A methionine near the end of the target chain lay at the heart of this site on bacterial ribonuclease Z, an enzyme that trims tRNA precursors. Its flexible, nonpolar side chain offered a binder something to enclose, while its backbone offered hydrogen bonds along a β-strand.

The target sequence, possibly a single domain of the enzyme, was: MEIQFLGTSAATPARNRNLTALALRPDQHKDWYLFDCGEATQHQIMKSQFSLAKLSKIFISHLHGDHWYGLPGLLNTRSLYGMSEPLQIYGPQGIEEALRTILRFSGANPSFPIDFIEITESGLVYENDSETISARALSHDLPCYAYIFEECERLGEIDAEALNGMACNPALYMVI

The starting design, a 78-residue minibinder, was: GEPEKIAETQVDFNDKTYDVTAYKGGSSGNFVYDDNVLVIIVKADGKSYDVYVEDKPGVSVQDLIDLAVELVSDVLSQ

Modelled complex:
Amino acid sequence: MEIQFLGTSAATPARNRNLTALALRPDQHKDWYLFDCGEATQHQIMKSQFSLAKLSKIFISHLHGDHWYGLPGLLNTRSLYGMSEPLQIYGPQGIEEALRTILRFSGANPSFPIDFIEITESGLVYENDSETISARALSHDLPCYAYIFEECERLGEIDAEALNGMACNPALYMVI
Amino acid sequence: GEPEKIAETQVDFNDKTYDVTAYKGGSSGNFVYDDNVLVIIVKADGKSYDVYVEDKPGVSVQDLIDLAVELVSDVLSQ
């Protein structure tokens, strides 16, 4: 998998607050995932190797604004460029109402389906043949989740019997 | 650039010892670090867990290590 922090460029934004975003691209496909979306995250994406057109999932840790206030702008940009692929947004209960309210009052009608998955407890939130994504509740003043990504690949013939034919790599994203 | 090792320690939590190494900056293998990125590598039971966290002003590296161990301990208990 490929991982990059987007909210912590050389221009240090976080002297007095956290403007975090993390990009993750699995090795098994071209789609990539975003963890949190602080202000100016879309500008960091434009400077990176990650394309908004290939962004398929967004995971929000908690609803302090420095972790999600970049979403309305990112969604609007994606729509203005005519992107039509579905987008899934995972996060704490309330994220759907908050975002749809902002989009409604700003006159935004996204050109693509948005599926909201509101998390209310720890557990598995997505899986396919090669990857799992789980949420884990953290102790925080708001509902807050760490995200556990794991991607497994088939080992070469030499290692297949020793490791049940799979090599798995976990990556964990947490906030304070 | 090369990641900087900023801590190497053991943490005892719930009757288990975790080997922990924290890095700041650089790039390696599957990921690219930035200036304020911490990767906390937590090892237990022959397994290794990479925990990605932003280095936050006013929070000590040891506090981040303790939280990363707590998270990994919880994942291992599933």

None of these binders was made or assayed; all structures and binding outcomes were computed.

At the start, the binder's fourth strand paired with the target's strand, with backbone hydrogen bonds running from binder Asp50 and Tyr52 to the stretch holding target Leu172 and Met174. Leu67 and Leu71 of the binder's helix covered that methionine. A script chose the replacements, and each variant was compared with the reference, meaning the best design so far.

Of the starting design and the N36H+K56E variant, neither was predicted to be the better binder, so the reference stood. Binder Asn36 had only grazed target Thr8, whereas histidine hydrogen-bonded to target Arg17, and binder Phe31 also gained contacts. However, binder Glu56 lost the bond that lysine had donated to the backbone of target Ile176. Gain and loss may have cancelled.

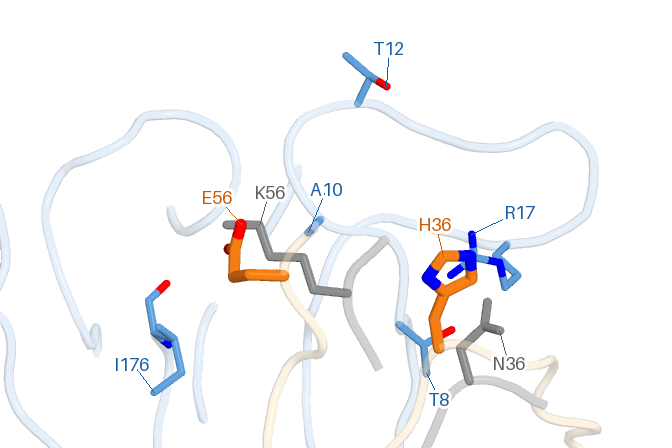
N36H+K56E is shown with old side chains in gray, new ones in orange, and target residues, including Thr8, Arg17 and Ile176, in blue. Here and below, any dashes link polar atoms that lie close in one sampled model; the discussion ignores those that don't recur across predictions.

P57K+A68Y was predicted to leave the binder holding the target far less tightly. Binder position 57 made no lasting contact in either form. In the helix, Ala68 had brushed target Met174, but tyrosine found no partner. The binder shifted, and its Tyr52 lost the backbone bond to target Leu172. A bulky ring may not have fitted so near the paired strands.

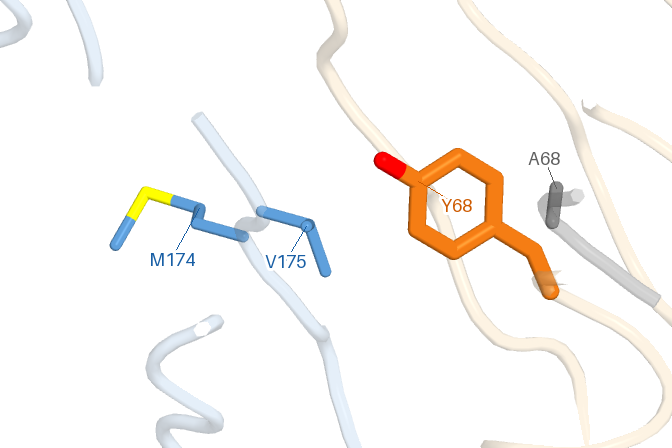
A68Y is shown beside target Met174 and Val175.

The binder was altered by D34N+S77N, and its computed grip stayed about as it was, so the pair was not kept. Binder Asp34 had rested against target Thr8, while the neutral asparagine merely skimmed target Asn16 and Asn18. Position 77 of the helix stayed clear of the target. The Thr8 contact apparently mattered little.

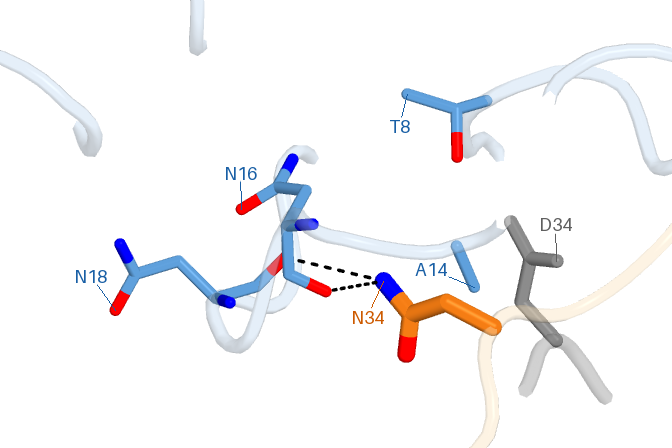
D34N is shown near target Thr8, Asn16 and Asn18, with the old binder laid onto the new pose.

Between the reference and V37F+Y52W+E54Y, the better predicted binder was the reference. Binder Phe37 met target Phe5 as valine had, and Trp52 kept most of tyrosine's contacts but lost target Ala171. Binder Tyr54 exchanged glutamate's bond to target Asn18 for bonds to the backbone of target Thr20 and Ala21. Meanwhile, the helix lost packing against target Ala146 and Arg136. The larger rings may have gained local contacts at the helix's expense.

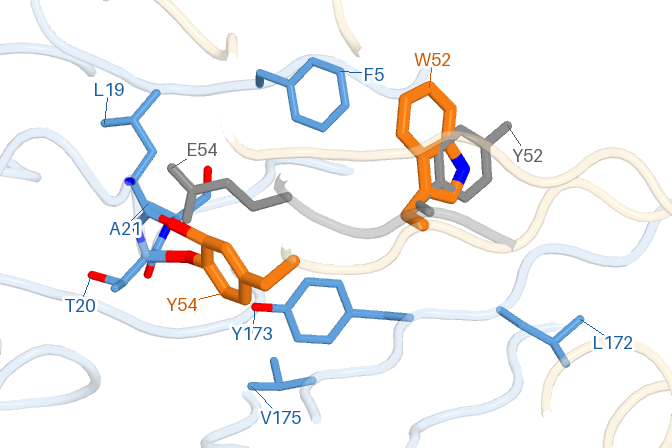
Y52W+E54Y is shown among target Phe5, Thr20, Ala21, Leu172 and Val175.

By prediction, E54R+K56Y left the binder attached less tightly. Binder Arg54 reached much further than glutamate, forming a salt bridge with target Asp36 and lying against target Leu19, Thr20, His67 and Tyr173. Yet binder Tyr56 gave up lysine's bond to target Ile176, and the helix again lost packing against target Ala146 and Arg136. A well-connected side chain did not guarantee a better interface overall.

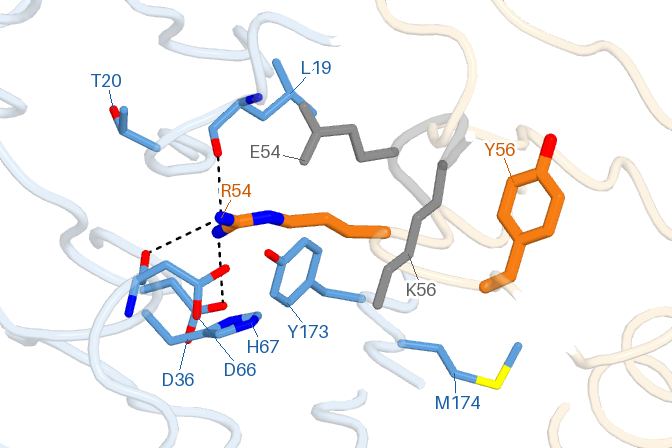
E54R+K56Y is shown with target Leu19, Thr20, Asp36, His67 and Tyr173.

With V53L+K56L+L64I, the binder's modelled grip loosened. Binder Leu53 still touched target Met174. Leu56 stayed against target Ile176 but could not donate lysine's hydrogen bond, and Ile64 scarcely reached that same isoleucine, which Leu64 had covered. The binder shifted, gaining contacts through its Phe31 while its Tyr49 left target Leu172. The lost bond, the changed side-chain shapes, or both could have been responsible.

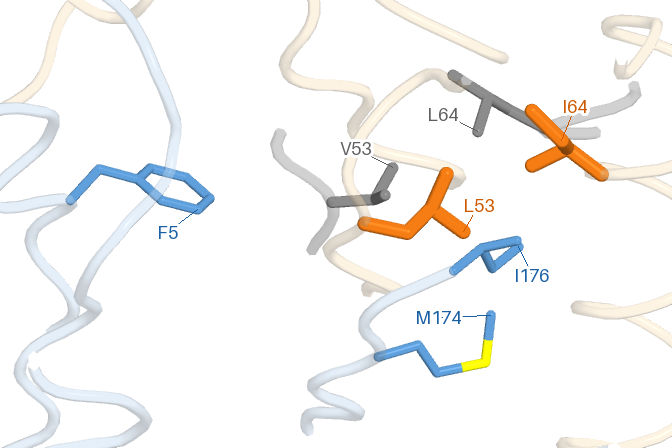
V53L+L64I is shown with target Phe5, Met174 and Ile176.

Of the reference and Y52F+V53L, the reference was expected to bind better. Without its hydroxyl, binder residue 52 kept target Ile3 and Phe5 but lost Leu22 and Ala171. Binder Leu53 met target Met174 as valine had, but neighboring Val51 no longer did. Even conservative replacements seemed to disturb this strand's fit, though neither was tried alone.

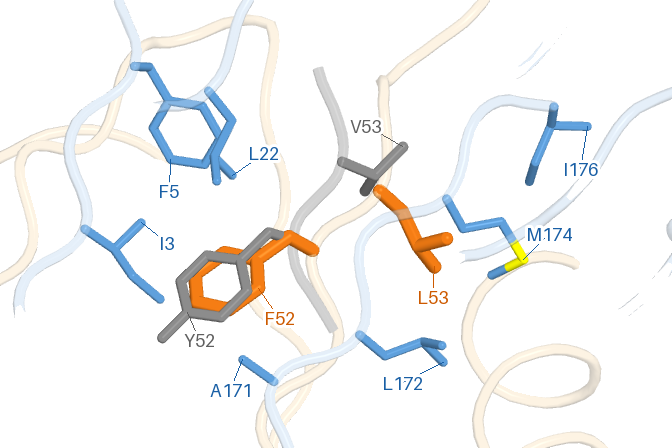
Y52F+V53L is shown among target Ile3, Phe5, Leu22, Ala171 and Met174.

N30S+V51R left the binder with far weaker predicted binding. The complex could not be modelled reliably, so only the old contacts offered clues. Binder Asn30 had lightly touched target Glu2 and Ile3, whereas Val51 had nestled against target Leu172 and Met174. Forcing a long, charged side chain into that nonpolar patch was the likelier cause.

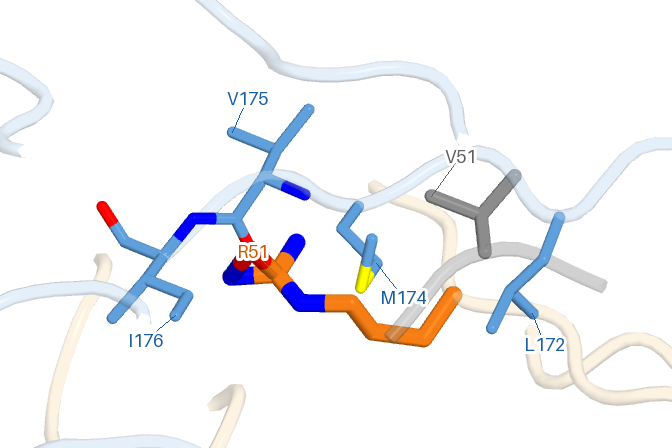
V51R is shown with target Leu172, Met174, Val175 and Ile176.

The binder received D34M+Y52Q, and its computed grip loosened greatly. Binder Met34 traded aspartate's contact with target Thr8 for target Phe5, Leu6, Gly7 and Leu19. Binder Gln52 preserved the backbone pairing but lost target Ile3 and Ala171. A flexible, polar amide was probably a poor substitute for a broad ring on this hydrophobic surface.

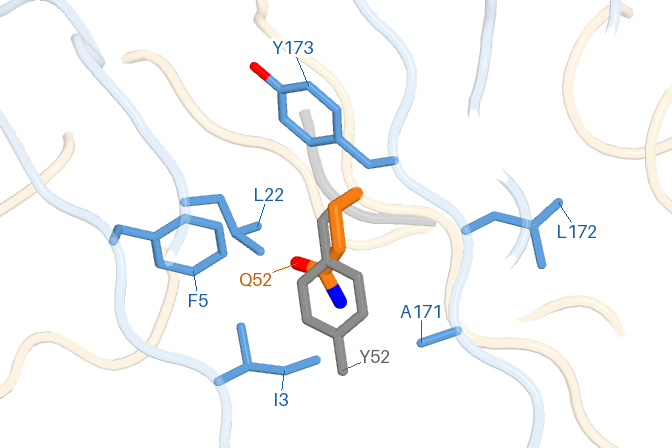
Y52Q is shown among target Ile3, Phe5, Leu22 and Ala171.

Between the reference and K47R+D63E, the better predicted binder was the variant, which became the new reference. Binder Lys47 had had no stable partner, but with the binder now sitting differently, arginine formed a salt bridge with target Glu150. Its long reach and flat guanidinium group suited a carboxylate. Since binder position 63 stayed off the target, the bridge was the plausible explanation, although no variant isolated it.

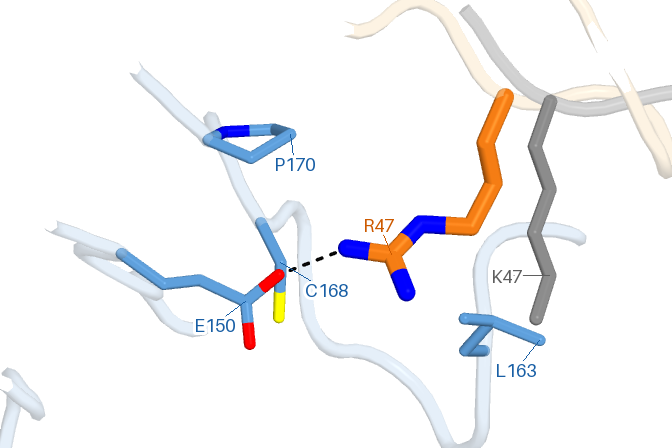
K47R is shown with target Glu150, Leu163, Cys168 and Pro170.

F31V+D34N was predicted to leave binding about as tight as before, and was not carried forward. Binder Phe31 had grazed target Phe5, while valine settled against target Ile3. Binder Asn34 just reached target Phe5, where aspartate in this reference had no partner. Binder Asn30 and Val32 also gained backbone bonds to target Ile3. The contacts did not explain why this brought no benefit.

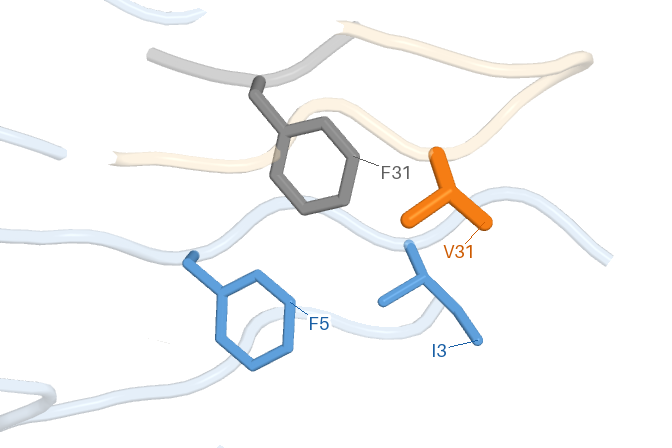
F31V is shown beside target Ile3 and Phe5, with the old binder superimposed on the new pose.

After S28T+V32L, the binder's modelled grip was essentially unchanged, and the reference remained. Binder Thr28 lost serine's faint contact with target Ile3. Leu32 kept target Gln4 but, unlike valine, missed target Phe5, and the binder shifted. This loop seemed to tolerate several arrangements.

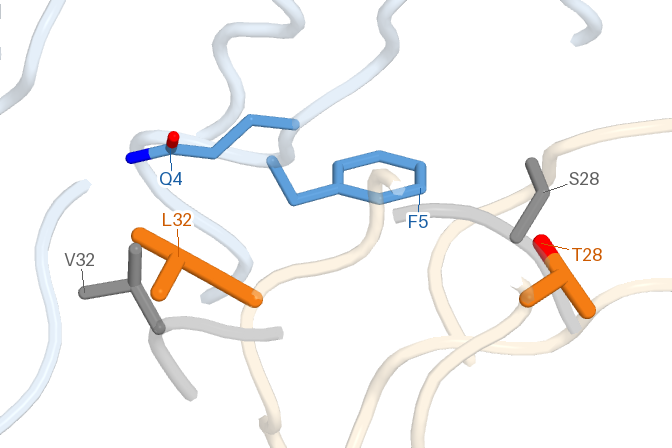
S28T+V32L is shown with target Gln4 and Phe5, with the old binder overlaid on the new pose.

Of the reference and S28T+Y33L+D34N, the variant was expected to bind better, and it took over as reference. Binder Tyr33 had leaned on target Ser9, while leucine brushed target Phe5. Binder Asn34 now lay against Phe5, and Thr28 again left target Ile3. As the binder moved, its Tyr52 lost Phe5, but its Asn30 and Val32 formed backbone bonds with Ile3. S28T and D34N had each appeared in neutral variants, which pointed toward Y33L or the combination. The backbone bonds were unlikely to be the whole explanation, since F31V+D34N had made them too.

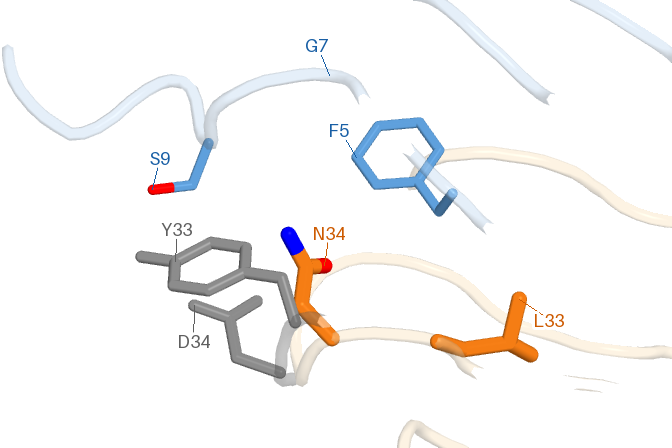
Y33L+D34N is shown with target Phe5, Gly7 and Ser9, with the old binder laid onto the new pose.

By prediction, D50G+Y52W+D74L left the binder holding far less tightly, with no trustworthy bound arrangement. Binder Asp50 had paired through its backbone with target Pro170 and Leu172, Tyr52 had covered target Ile3, Leu22 and Ala171, and Asp74 had lightly met target Arg136. Glycine may have made the strand too flexible, and tryptophan may have crowded it, but the effects could not be separated.

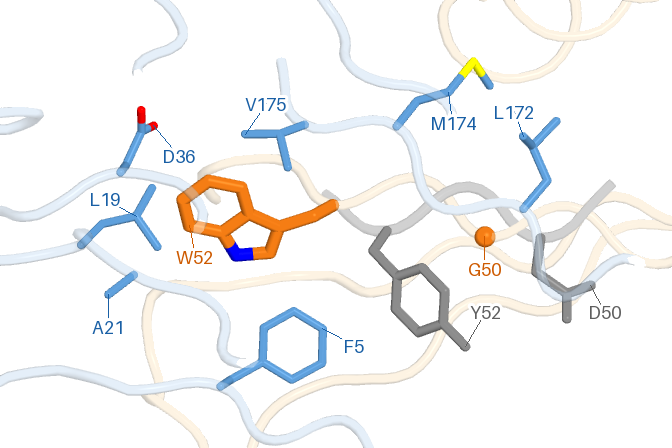
D50G+Y52W is shown with target Phe5, Leu19, Ala21, Leu172 and Met174.

The binder was altered by F31V+N36G. Its computed grip tightened, and both replacements were carried forward. Binder Val31 touched target Ile3 as phenylalanine had, while Gly36 skimmed target Phe5 and Thr8 in addition to Ser9 and Ala10. New hydrogen bonds joined binder Asp35 to target Ala10 and binder Asp55 to target Asn18. Glycine's backbone freedom may have helped the loop settle, though F31V could also have contributed in this new setting.

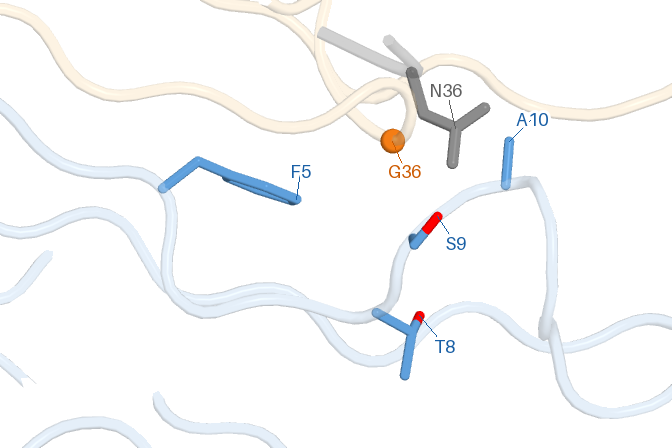
N36G is shown beside target Phe5, Thr8, Ser9 and Ala10.

Between the reference and A22V+K43A, the better predicted binder was the variant, so it became the reference. Neither position, on the binder's second and third strands, contacted the target before or after. Elsewhere, binder Leu33 and Tyr52 closed against target Phe5, binder Asn34 moved its hydrogen bond from the backbone of target Gly7 to that of Phe5, and binder Val31 left target Ile3. Any benefit was presumably indirect, through adjustment of the binder's own fold.

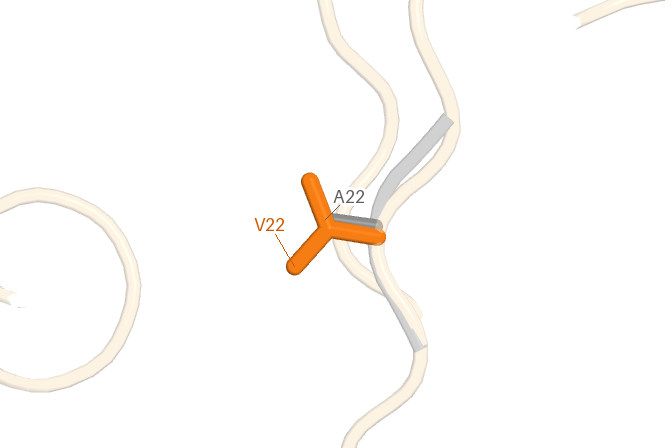
A22V is shown with no target residue near enough to be drawn.

L33F+L71M was predicted to leave the binder attached far less tightly. Binder Phe33 kept leucine's contact with target Phe5. In the helix, Met71 retained target Arg136 and Ala146 and added Leu138, but abandoned Leu172 and Met174. Binder Asn34, Arg47 and Lys56 also lost contacts. Branched leucine seemed better shaped than methionine to span the neighboring target strands, although the larger ring at position 33 may have shared the blame.

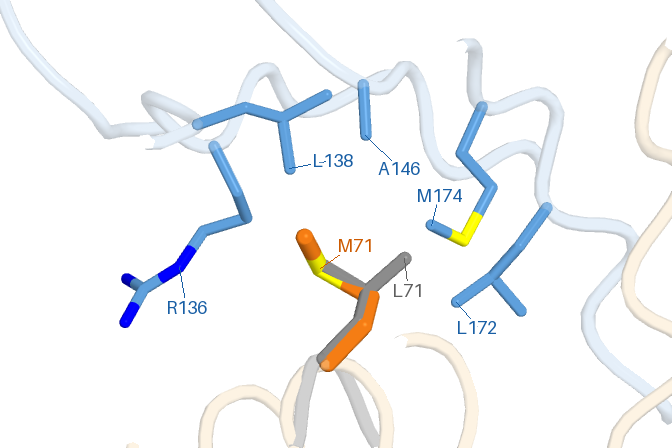
L71M is shown among target Arg136, Leu138, Ala146, Leu172 and Met174.

With R47M+D50I, the binder's modelled grip loosened sharply, and no dependable complex emerged. Binder Arg47 had bridged to target Glu150, bonded to the backbone of target Cys168 and rested on target Pro170. Methionine could supply neither polar interaction. Isoleucine could in principle have kept the backbone bonds of binder Asp50, so losing arginine was the simpler explanation, but an unproven one.

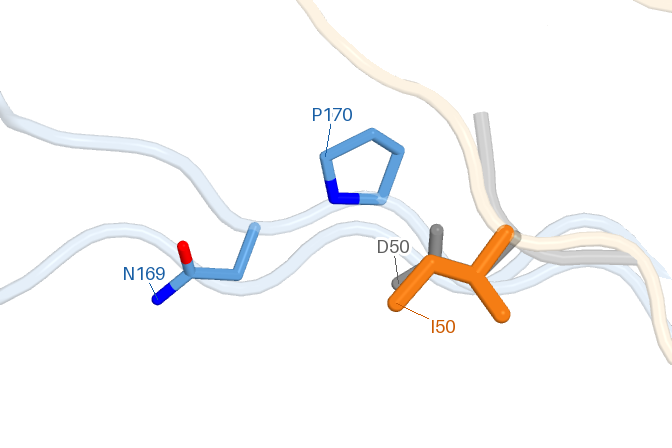
D50I is shown beside target Asn169 and Pro170.

The best design overall carried A22V+S28T+F31V+Y33L+D34N+N36G+K43A+K47R+D63E. It was predicted to bind far better than the start, and its interface was modelled with confidence.

Its sequence was: GEPEKIAETQVDFNDKTYDVTVYKGGSTGNVVLNDGVLVIIVAADGRSYDVYVEDKPGVSVQELIDLAVELVSDVLSQ

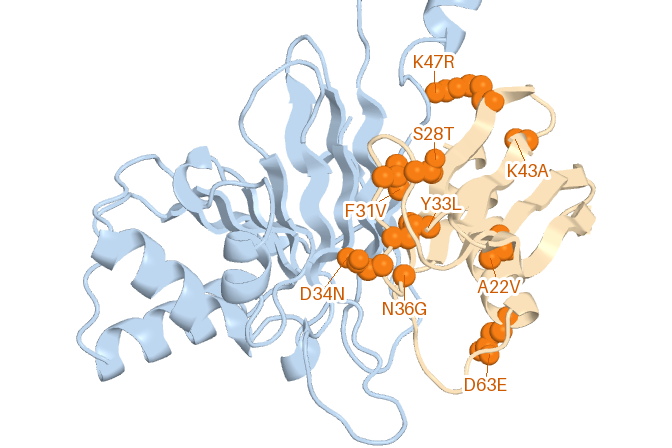
The whole final complex is shown with the target in pale blue, the binder in pale orange, and side chains that differ from the start as orange spheres.

The predictions favored a binder that preserved its central strand and refined the edges. That strand paired with the backbone of target Pro170, Leu172 and Met174. It did best with Asp50 retained, compact valines at positions 51 and 53, and Tyr52 spread over target Ile3, Phe5, Leu22 and Ala171. Binder leucines 64, 67 and 71 completed the hydrophobic cover over target Leu172, Met174 and Ile176. At the rim, the favored binder residues were polar: Arg47 facing target Glu150, Lys56 donating a bond to the backbone of target Ile176, and Asp74 facing target Arg136. In the binder's loop from 30 to 36, smaller side chains at 31, 33 and 36 and a neutral Asn34 accompanied backbone pairing with target Ile3 and Phe5.

The predictions disfavored variants with a charge at binder position 51, any tested substitute for Asp50 or Tyr52, larger residues at 53, 54 or 68, or methionine at 47 or 71. Because replacements always came in groups, each of these preferences remained an inference. Together they argued against buying new peripheral contacts at the cost of the fit around target Leu172 and Met174.